The surface this nanobody covers is one flank of a bacterial ACT domain-containing protein: the exposed face of a helix, the strand running beside it, and the start of the chain. The helix offers long, positively charged side chains, while the strand offers an edge of backbone to pair with. All the structures and binding effects described here are computed predictions, not measurements.

The target sequence: MHAFHIHYRNTQGTLMRILTAVSRRGLEIHYLRALSSGSEHRADILLEVNPKQIGQLCRDWHAIVDVTDVRVGSPTPEMLGAAAGFGGPHPPASAGASGRSATAAMA

The starting nanobody: EVQLVESGGGLVQTGGSLRLSCTASGSISSFDDMGWYRQVPGTQYELVAGIFSNGGKTYEDSVKGRFTISRDNAKNTLYLQMNSLKPEDTGMYYCAGYNERTDSDSWGQGTQVTVSS

Co-folded model of the target and the binder:
Amino acid sequence: MHAFHIHYRNTQGTLMRILTAVSRRGLEIHYLRALSSGSEHRADILLEVNPKQIGQLCRDWHAIVDVTDVRVGSPTPEMLGAAAGFGGPHPPASAGASGRSATAAMA
Amino acid sequence: EVQLVESGGGLVQTGGSLRLSCTASGSISSFDDMGWYRQVPGTQYELVAGIFSNGGKTYEDSVKGRFTISRDNAKNTLYLQMNSLKPEDTGMYYCAGYNERTDSDSWGQGTQVTVSS
């Protein structure tokens, strides 16, 4: 499983183009979250992909005009927990972390 | 087919720099996508940096701003400039290329990077 962080501007239509690149390849989205801070937007997507598919997706995403960066990372415990079920985020019990996020688990 | 050979790995202290090179036995321009992958013992291969046919670059979050991927077709070489190295960057680094026309991957044998604290 690989986590993708796609930074973009202009939320109208751009998020759908990001997701269309995934759906066009028949890939299942295991986790999806769309966030914004000021004028900056980020989509976090968890996918099961091999190195060939990583290259294809990143090339497609970079071709989208309003996409400003595409990053990859390891899945967080939150992503893996949400992908296993619709239990939502469960932060550590002792953490008063800023848990403000627009988390959406999509099947 | 095209073989890839990495070089430039080694032992370096925290905060140091290394430059990895990847040279192809054939033309590097035959690859549509290229990248650097690393494996830390007990983990899967992880993309560190990728460079794509449309000029796009993708970095792992932990290396963004510290690592730079570049491709020089005239020198037939893919590079990874690694600055501000940390012990967590330790691992075996592999160069990989994908040729869309033949639907084939090429992988190097790897070069070890070790960052001491």

Numbering runs sequentially along each chain, with no antibody scheme. At the outset, the binder's CDR2 lies across target C58, R59 and H62 and reaches the strand at V70 to V72. Its CDR1 and CDR3 bring acidic residues to target R59 and K52, and its framework touches target P51, I54 and R71. Every substitution is in the binder, and each mutant is built on and compared with the best design so far, the incumbent.

The first mutant pairs D33Q with N54V, and the predicted effect on binding is unfavorable. Binder D33, in CDR1, forms a salt bridge with target R59. Neutral glutamine gives that up, resting on target G55 and hydrogen bonding to the backbone of Q56. In CDR2, valine extends position 54's contact from target H62 to R59 and A63. The new contacts may not repay the lost charge pair, though either substitution could be responsible.

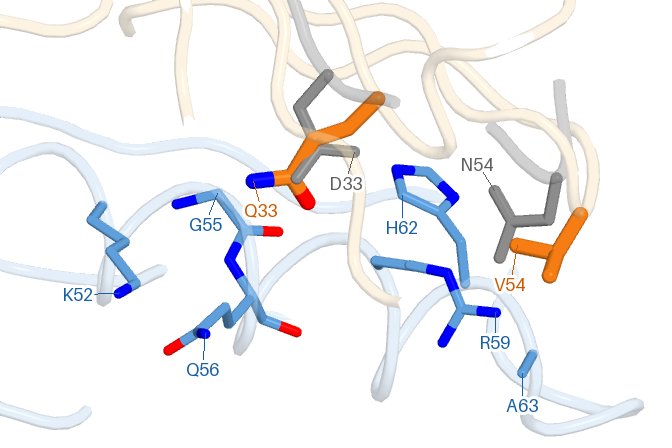
D33Q and N54V near target G55, Q56, R59, H62 and A63, with old side chains gray, new ones orange and target residues blue. These views use one predicted model apiece and draw its polar contacts as dashes; some don't hold up in repeat predictions, and the text doesn't count them.

D33S alone gives a large predicted affinity loss. Serine is short and uncharged, so it cannot replace the salt bridge to target R59, and the binder no longer settles into a reliable pose. This suggests that the aspartate is an anchor.

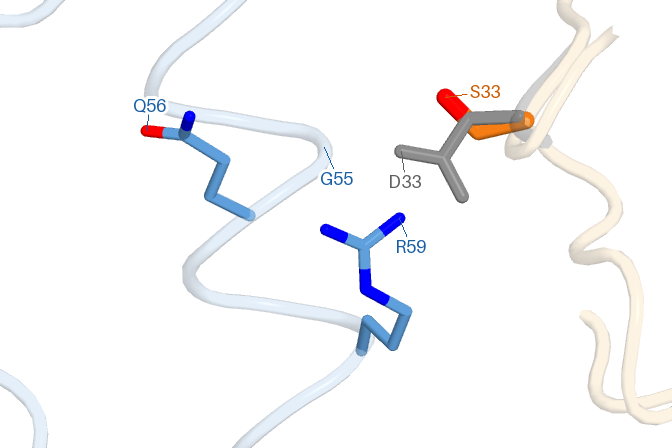
D33S laid onto the incumbent's pose, near target G55, Q56 and R59.

F52L with Y98L likely makes a much looser binder. Binder F52, in CDR2, lies against target C58, R59 and H62, while Y98, in CDR3, leans on target K52. With leucine at both, the complex cannot be placed with confidence. Flat rings may cover this helix better than branched side chains do, but the two substitutions cannot be separated here.

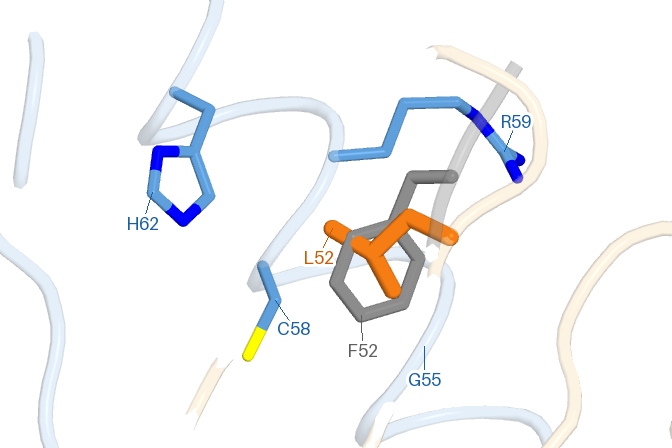
F52L beside target G55, C58, R59 and H62.

In terms of predicted binding, T58R with Y59R is a long step backward. Binder T58 nestles against target C58, V70 and R71, hydrogen bonding to H62 and the V70 backbone. Binder Y59 pairs its backbone with target V72. The mutant has no dependable pose, plausibly because arginines bring bulk and positive charge to a snug site beside target R71.

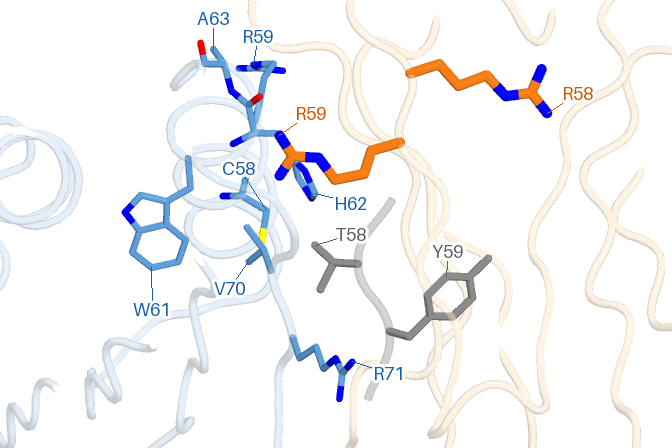
T58R and Y59R laid onto the incumbent's pose, near target C58, H62, V70 and R71.

As a result of Y59D, affinity is predicted to fall. The backbone hydrogen bond to target V72 survives, as it can with most side chains, so the contacts do not explain the loss. Tyrosine may help support the binder's own strand.

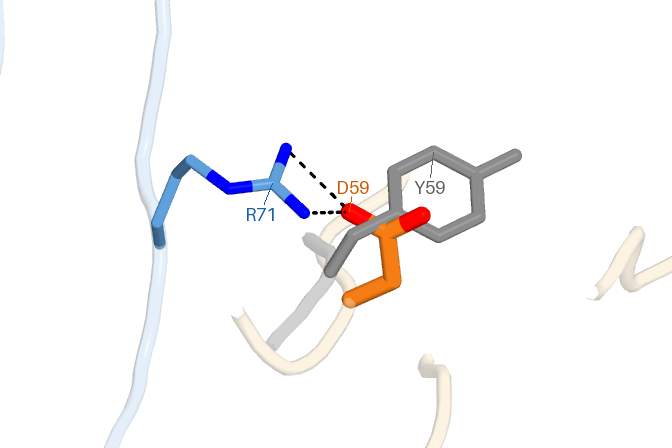
Y59D near target R71.

For N54Y with K57H, the computed call is strongly unfavorable. Binder position 54 trades contact with target H62 for A63, while position 57 keeps its backbone hydrogen bond to H62. Farther off, binder Q44 loses its hydrogen bond to the backbone of target M1. The bulky tyrosine may shift how the binder sits, though these modest changes do not fully account for the drop.

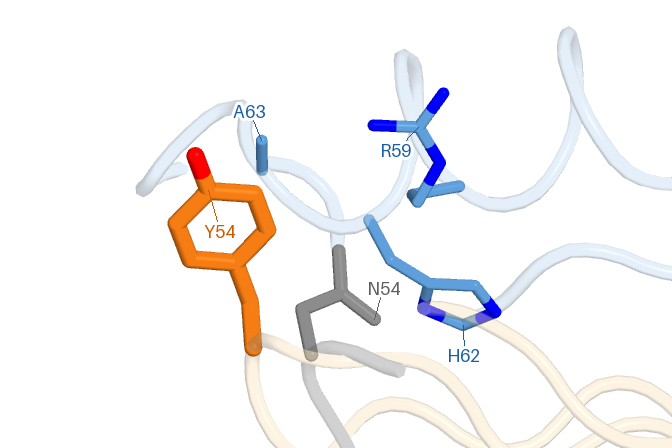
N54Y near target R59, H62 and A63.

The mutant carrying F52Y and N54E shows a predicted affinity gain and becomes the incumbent. Tyrosine keeps the ring's contacts with target C58, R59 and H62 and adds G55, which binder D33 now touches too. Glycine has no side chain, so it leaves room for a partner to lie close to the helix. Binder E54 makes no lasting contact. Broader coverage by the tyrosine is an attractive explanation, but the gain belongs to the pair.

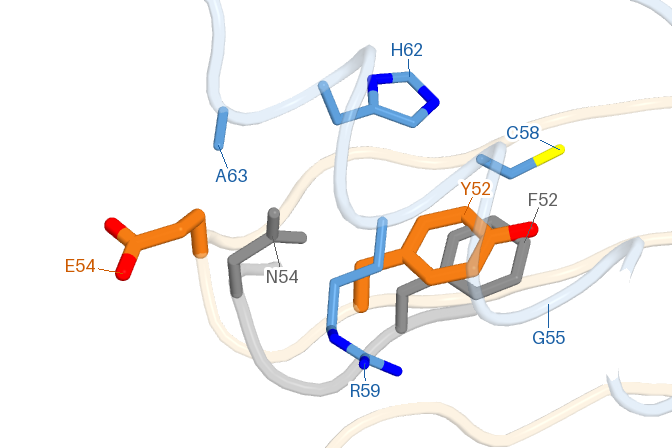
F52Y and N54E near target G55, C58, R59, H62 and A63.

D32Q with T58F likely loosens binding considerably. Binder D32, in CDR1, rests against target R59, and T58 occupies the site between helix and strand. The mutant yields no trustworthy pose. Phenylalanine is much larger than threonine and cannot supply its side-chain hydrogen bond, although removing an acid beside target R59 could also hurt.

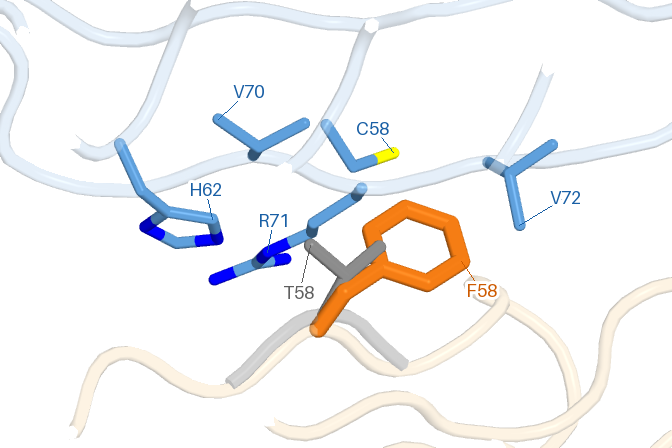
T58F laid onto the incumbent's pose, among target C58, H62, V70, R71 and V72.

In modelled binding, D105E improves on the incumbent, and it is carried forward. The CDR3 aspartate has no stable contact with the target, whereas glutamate lies against target K52. The charge is unchanged, so the benefit probably comes from the extra methylene that brings the side chain within reach.

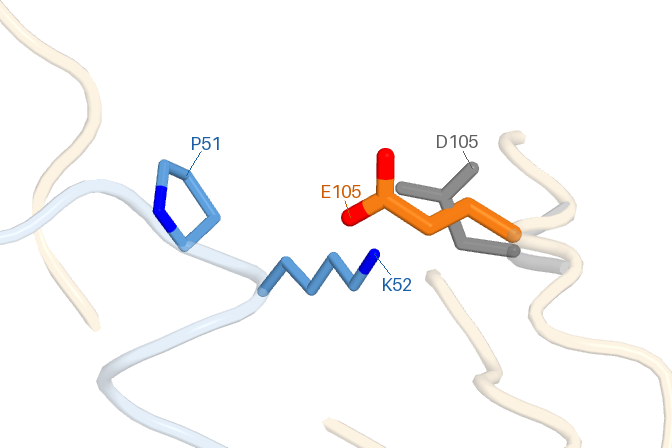
D105E beside target P51 and K52.

With E54N and S104K, affinity is expected to rise, and both substitutions are kept. Binder E54 only grazes target R59, while the restored asparagine hydrogen bonds to its backbone, something an amide donor can do and a carboxylate cannot. Binder Y45 gains a backbone hydrogen bond to target H2, and T58 loses its bond to the target V70 backbone. Neither serine nor lysine at 104 holds a contact, so the visible chemistry points to N54 without isolating it.

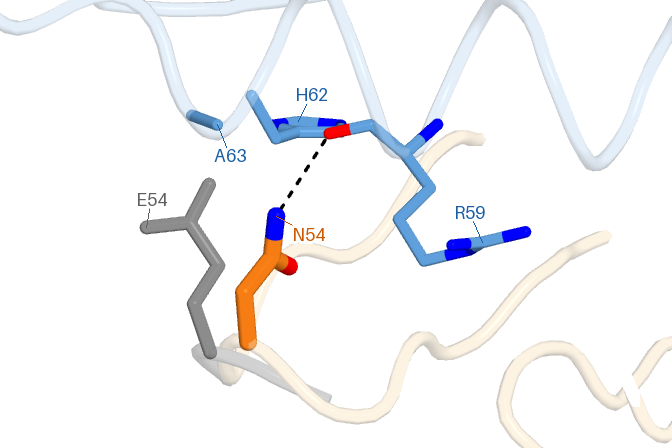
E54N near target R59, H62 and A63.

Y52R with E100D is judged very unfavorable for predicted binding, and no convincing pose emerges. Both positions meet target R59: binder Y52 lies against it, and E100, in CDR3, forms a salt bridge with it. The mutant places a like charge beside that arginine while shortening one of its acidic partners, and either could be disruptive.

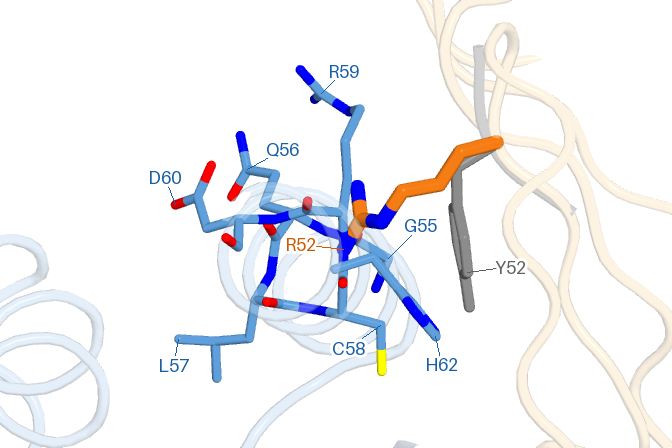
Y52R laid onto the incumbent's pose, near target G55, C58, R59 and H62.

Y98F with D103F brings a steep loss in computed affinity. In the incumbent, binder Y98 lies against target K52 and Q56 and hydrogen bonds to Q56, while D103 forms a salt bridge with K52. Phenylalanines offer neither the hydroxyl nor the charge, and the binder's placement becomes uncertain. This end of the helix seems to need polar partners.

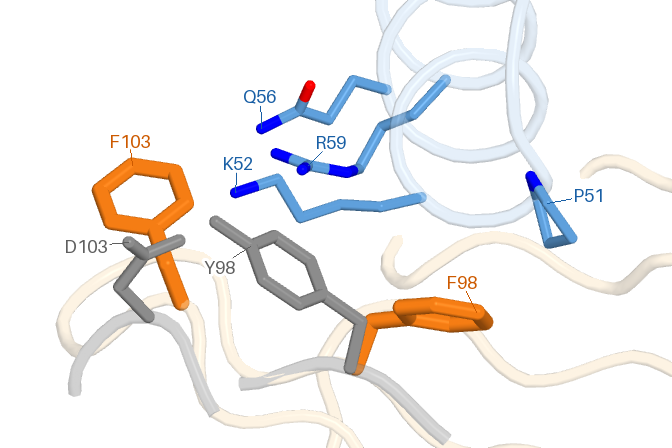
Y98F and D103F laid onto the incumbent's pose, near target P51, K52, Q56 and R59.

Y52D likely makes a looser binder. Of the target residues the ring covers, G55, C58, R59 and H62, aspartate retains only R59. Binder Q44, Y45 and N54 also lose hydrogen bonds to the target, although binder K64 gains a salt bridge with target D69. An opposite charge near the arginine apparently cannot replace the ring's broad surface.

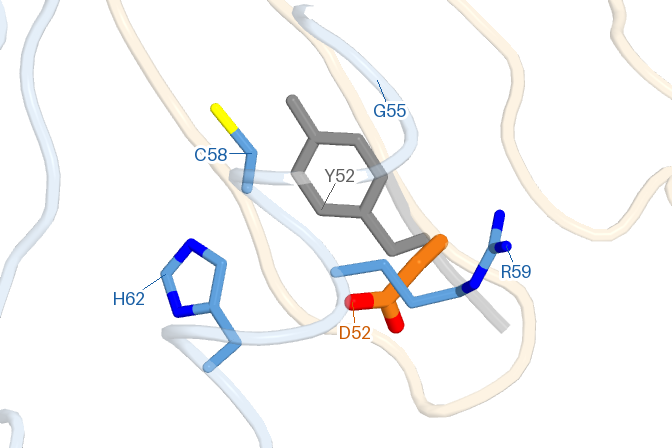
Y52D near target G55, C58, R59 and H62.

Y52R on its own is a major step backward in predicted binding. Again there is no reliable pose, so this substitution is damaging even without E100D. Arginine has ample length, but it probably suffers from putting positive charge where the ring lies against target R59.

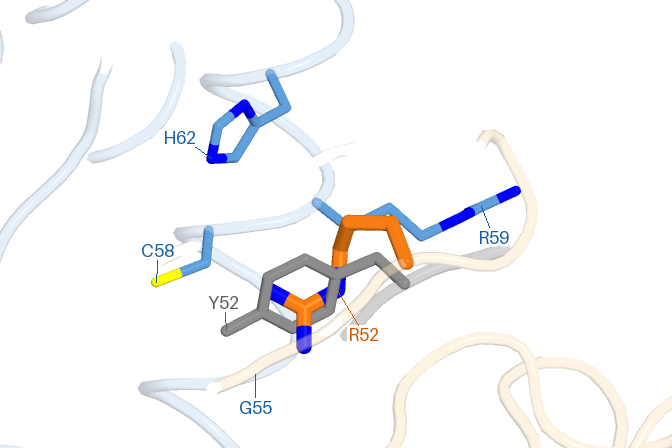
Y52R beside target G55, C58, R59 and H62.

As a result of Y52I, the binder is predicted to lose affinity. Isoleucine still touches target R59 and H62 but misses G55 and C58, and binder N54 loses its hydrogen bond to the target R59 backbone. Being hydrophobic is apparently not enough without the reach and flat shape of a ring.

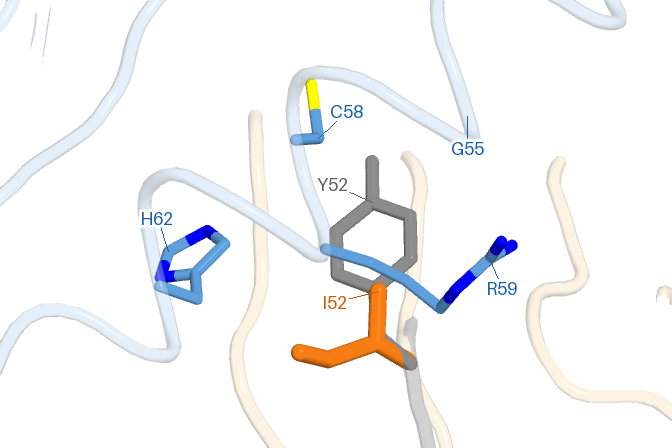
Y52I near target G55, C58, R59 and H62.

The prediction for D103E is unfavorable. Aspartate forms a salt bridge with target K52, but the longer glutamate finds no stable contact, and binder E105 also comes away from that lysine. The same lengthening that helps at 105 hurts at 103, which suggests that each acid must fit its own distance to the target.

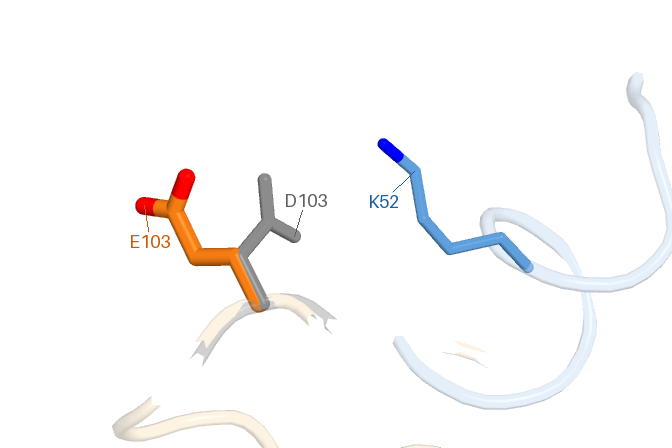
D103E near target K52.

The Y52N and E100L mutant shows a large predicted affinity loss. Asparagine touches only target R59, and leucine gives up E100's salt bridge to it. Binder D33 loses its salt bridge to that arginine as well, and N54 its hydrogen bond. New hydrogen bonds to target R59 from binder S53 and the D32 backbone, along with a salt bridge from binder K64 to target D69, evidently do not compensate.

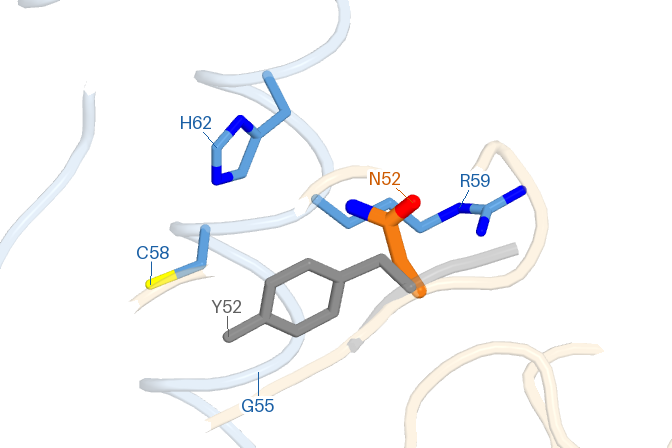
Y52N near target G55, C58, R59 and H62.

D32S with G56R likely leaves a far looser binder. In CDR2, G56 only brushes target H62, whereas arginine lies against it and hydrogen bonds to the backbones of target H62 and V67. Binder T58 and K64 also gain bonds along the target strand. But serine at 32 scarcely reaches target R59, binder D33 and N54 lose contacts there, and binder Y98 no longer rests on target Q56. The mutant seems to exchange part of its central grip for less valuable contacts at the edge.

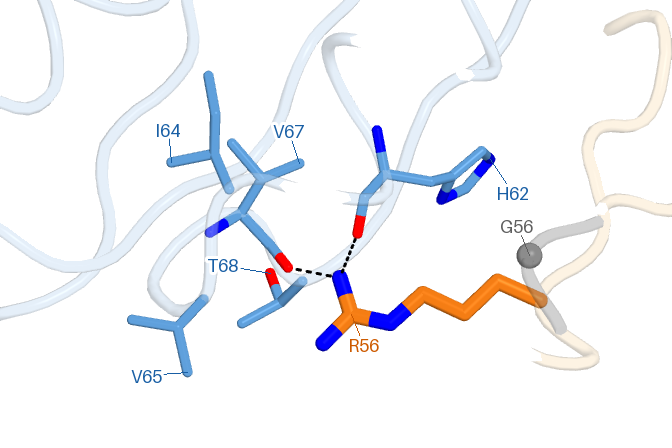
G56R near target H62, V65, V67 and T68.

For predicted binding, Y52F with E105D is a large step down from the incumbent. Phenylalanine covers the same target residues as tyrosine, but the shorter aspartate loses E105's contact with target K52, including a hydrogen bond to its backbone. Binder D32 slips off target R59 and Y98 no longer rests on target Q56, while binder T58 and K64 gain bonds to the strand. The loss at 105 agrees with the earlier single substitution, and the tyrosine hydroxyl's own contribution remains unresolved.

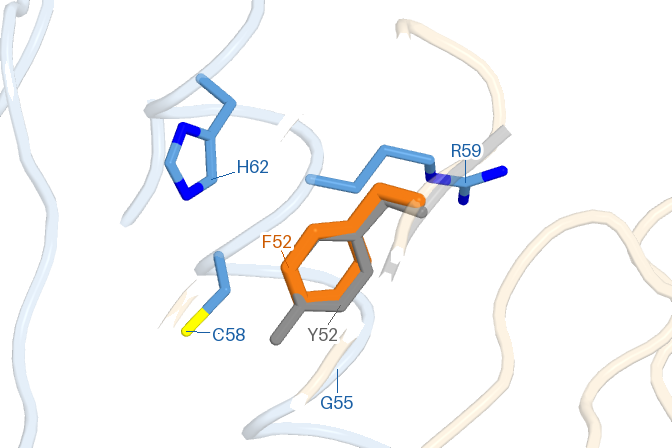
Y52F near target G55, C58, R59 and H62.

The best design overall carries F52Y, S104K and D105E, with position 54 back at its original asparagine. It is predicted to bind far better than the starting nanobody, and its interface is modelled with confidence.

The final sequence: EVQLVESGGGLVQTGGSLRLSCTASGSISSFDDMGWYRQVPGTQYELVAGIYSNGGKTYEDSVKGRFTISRDNAKNTLYLQMNSLKPEDTGMYYCAGYNERTDKESWGQGTQVTVSS

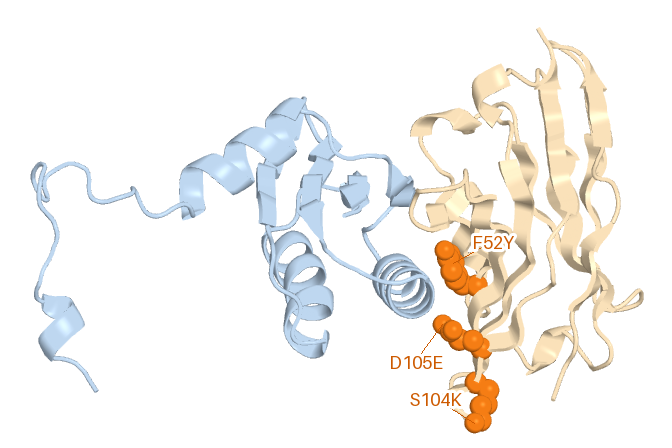
The final complex, with the target pale blue, the binder pale orange and the side chains that differ from the start as orange spheres.

The predictions favor a binder that meets the helix's positive charges with well-placed acids. Target R59 is served by binder D33 and E100, with D32 alongside and N54 bonding to its backbone. Target K52 prefers the short aspartate at binder 103 and the longer glutamate at 105, while binder Y98 adds a ring and a hydrogen bond to target Q56. Between these charged sites, binder position 52 needs an aromatic side chain, tyrosine in the best design, spanning target G55, C58, R59 and H62.

Along the strand, the favored designs keep a small, polar threonine at binder 58 and tyrosine at 59. Framework residues Y37, L47, D61 and W107 complete the interface, though no substitution tests them. The predictions argue against positive charge or smaller side chains at binder 52, against neutralizing the acids that face target R59 and K52, and, less directly, against bulk at binder 58. Extra contacts at the rim are not favored when they come at the expense of the hold on the helix.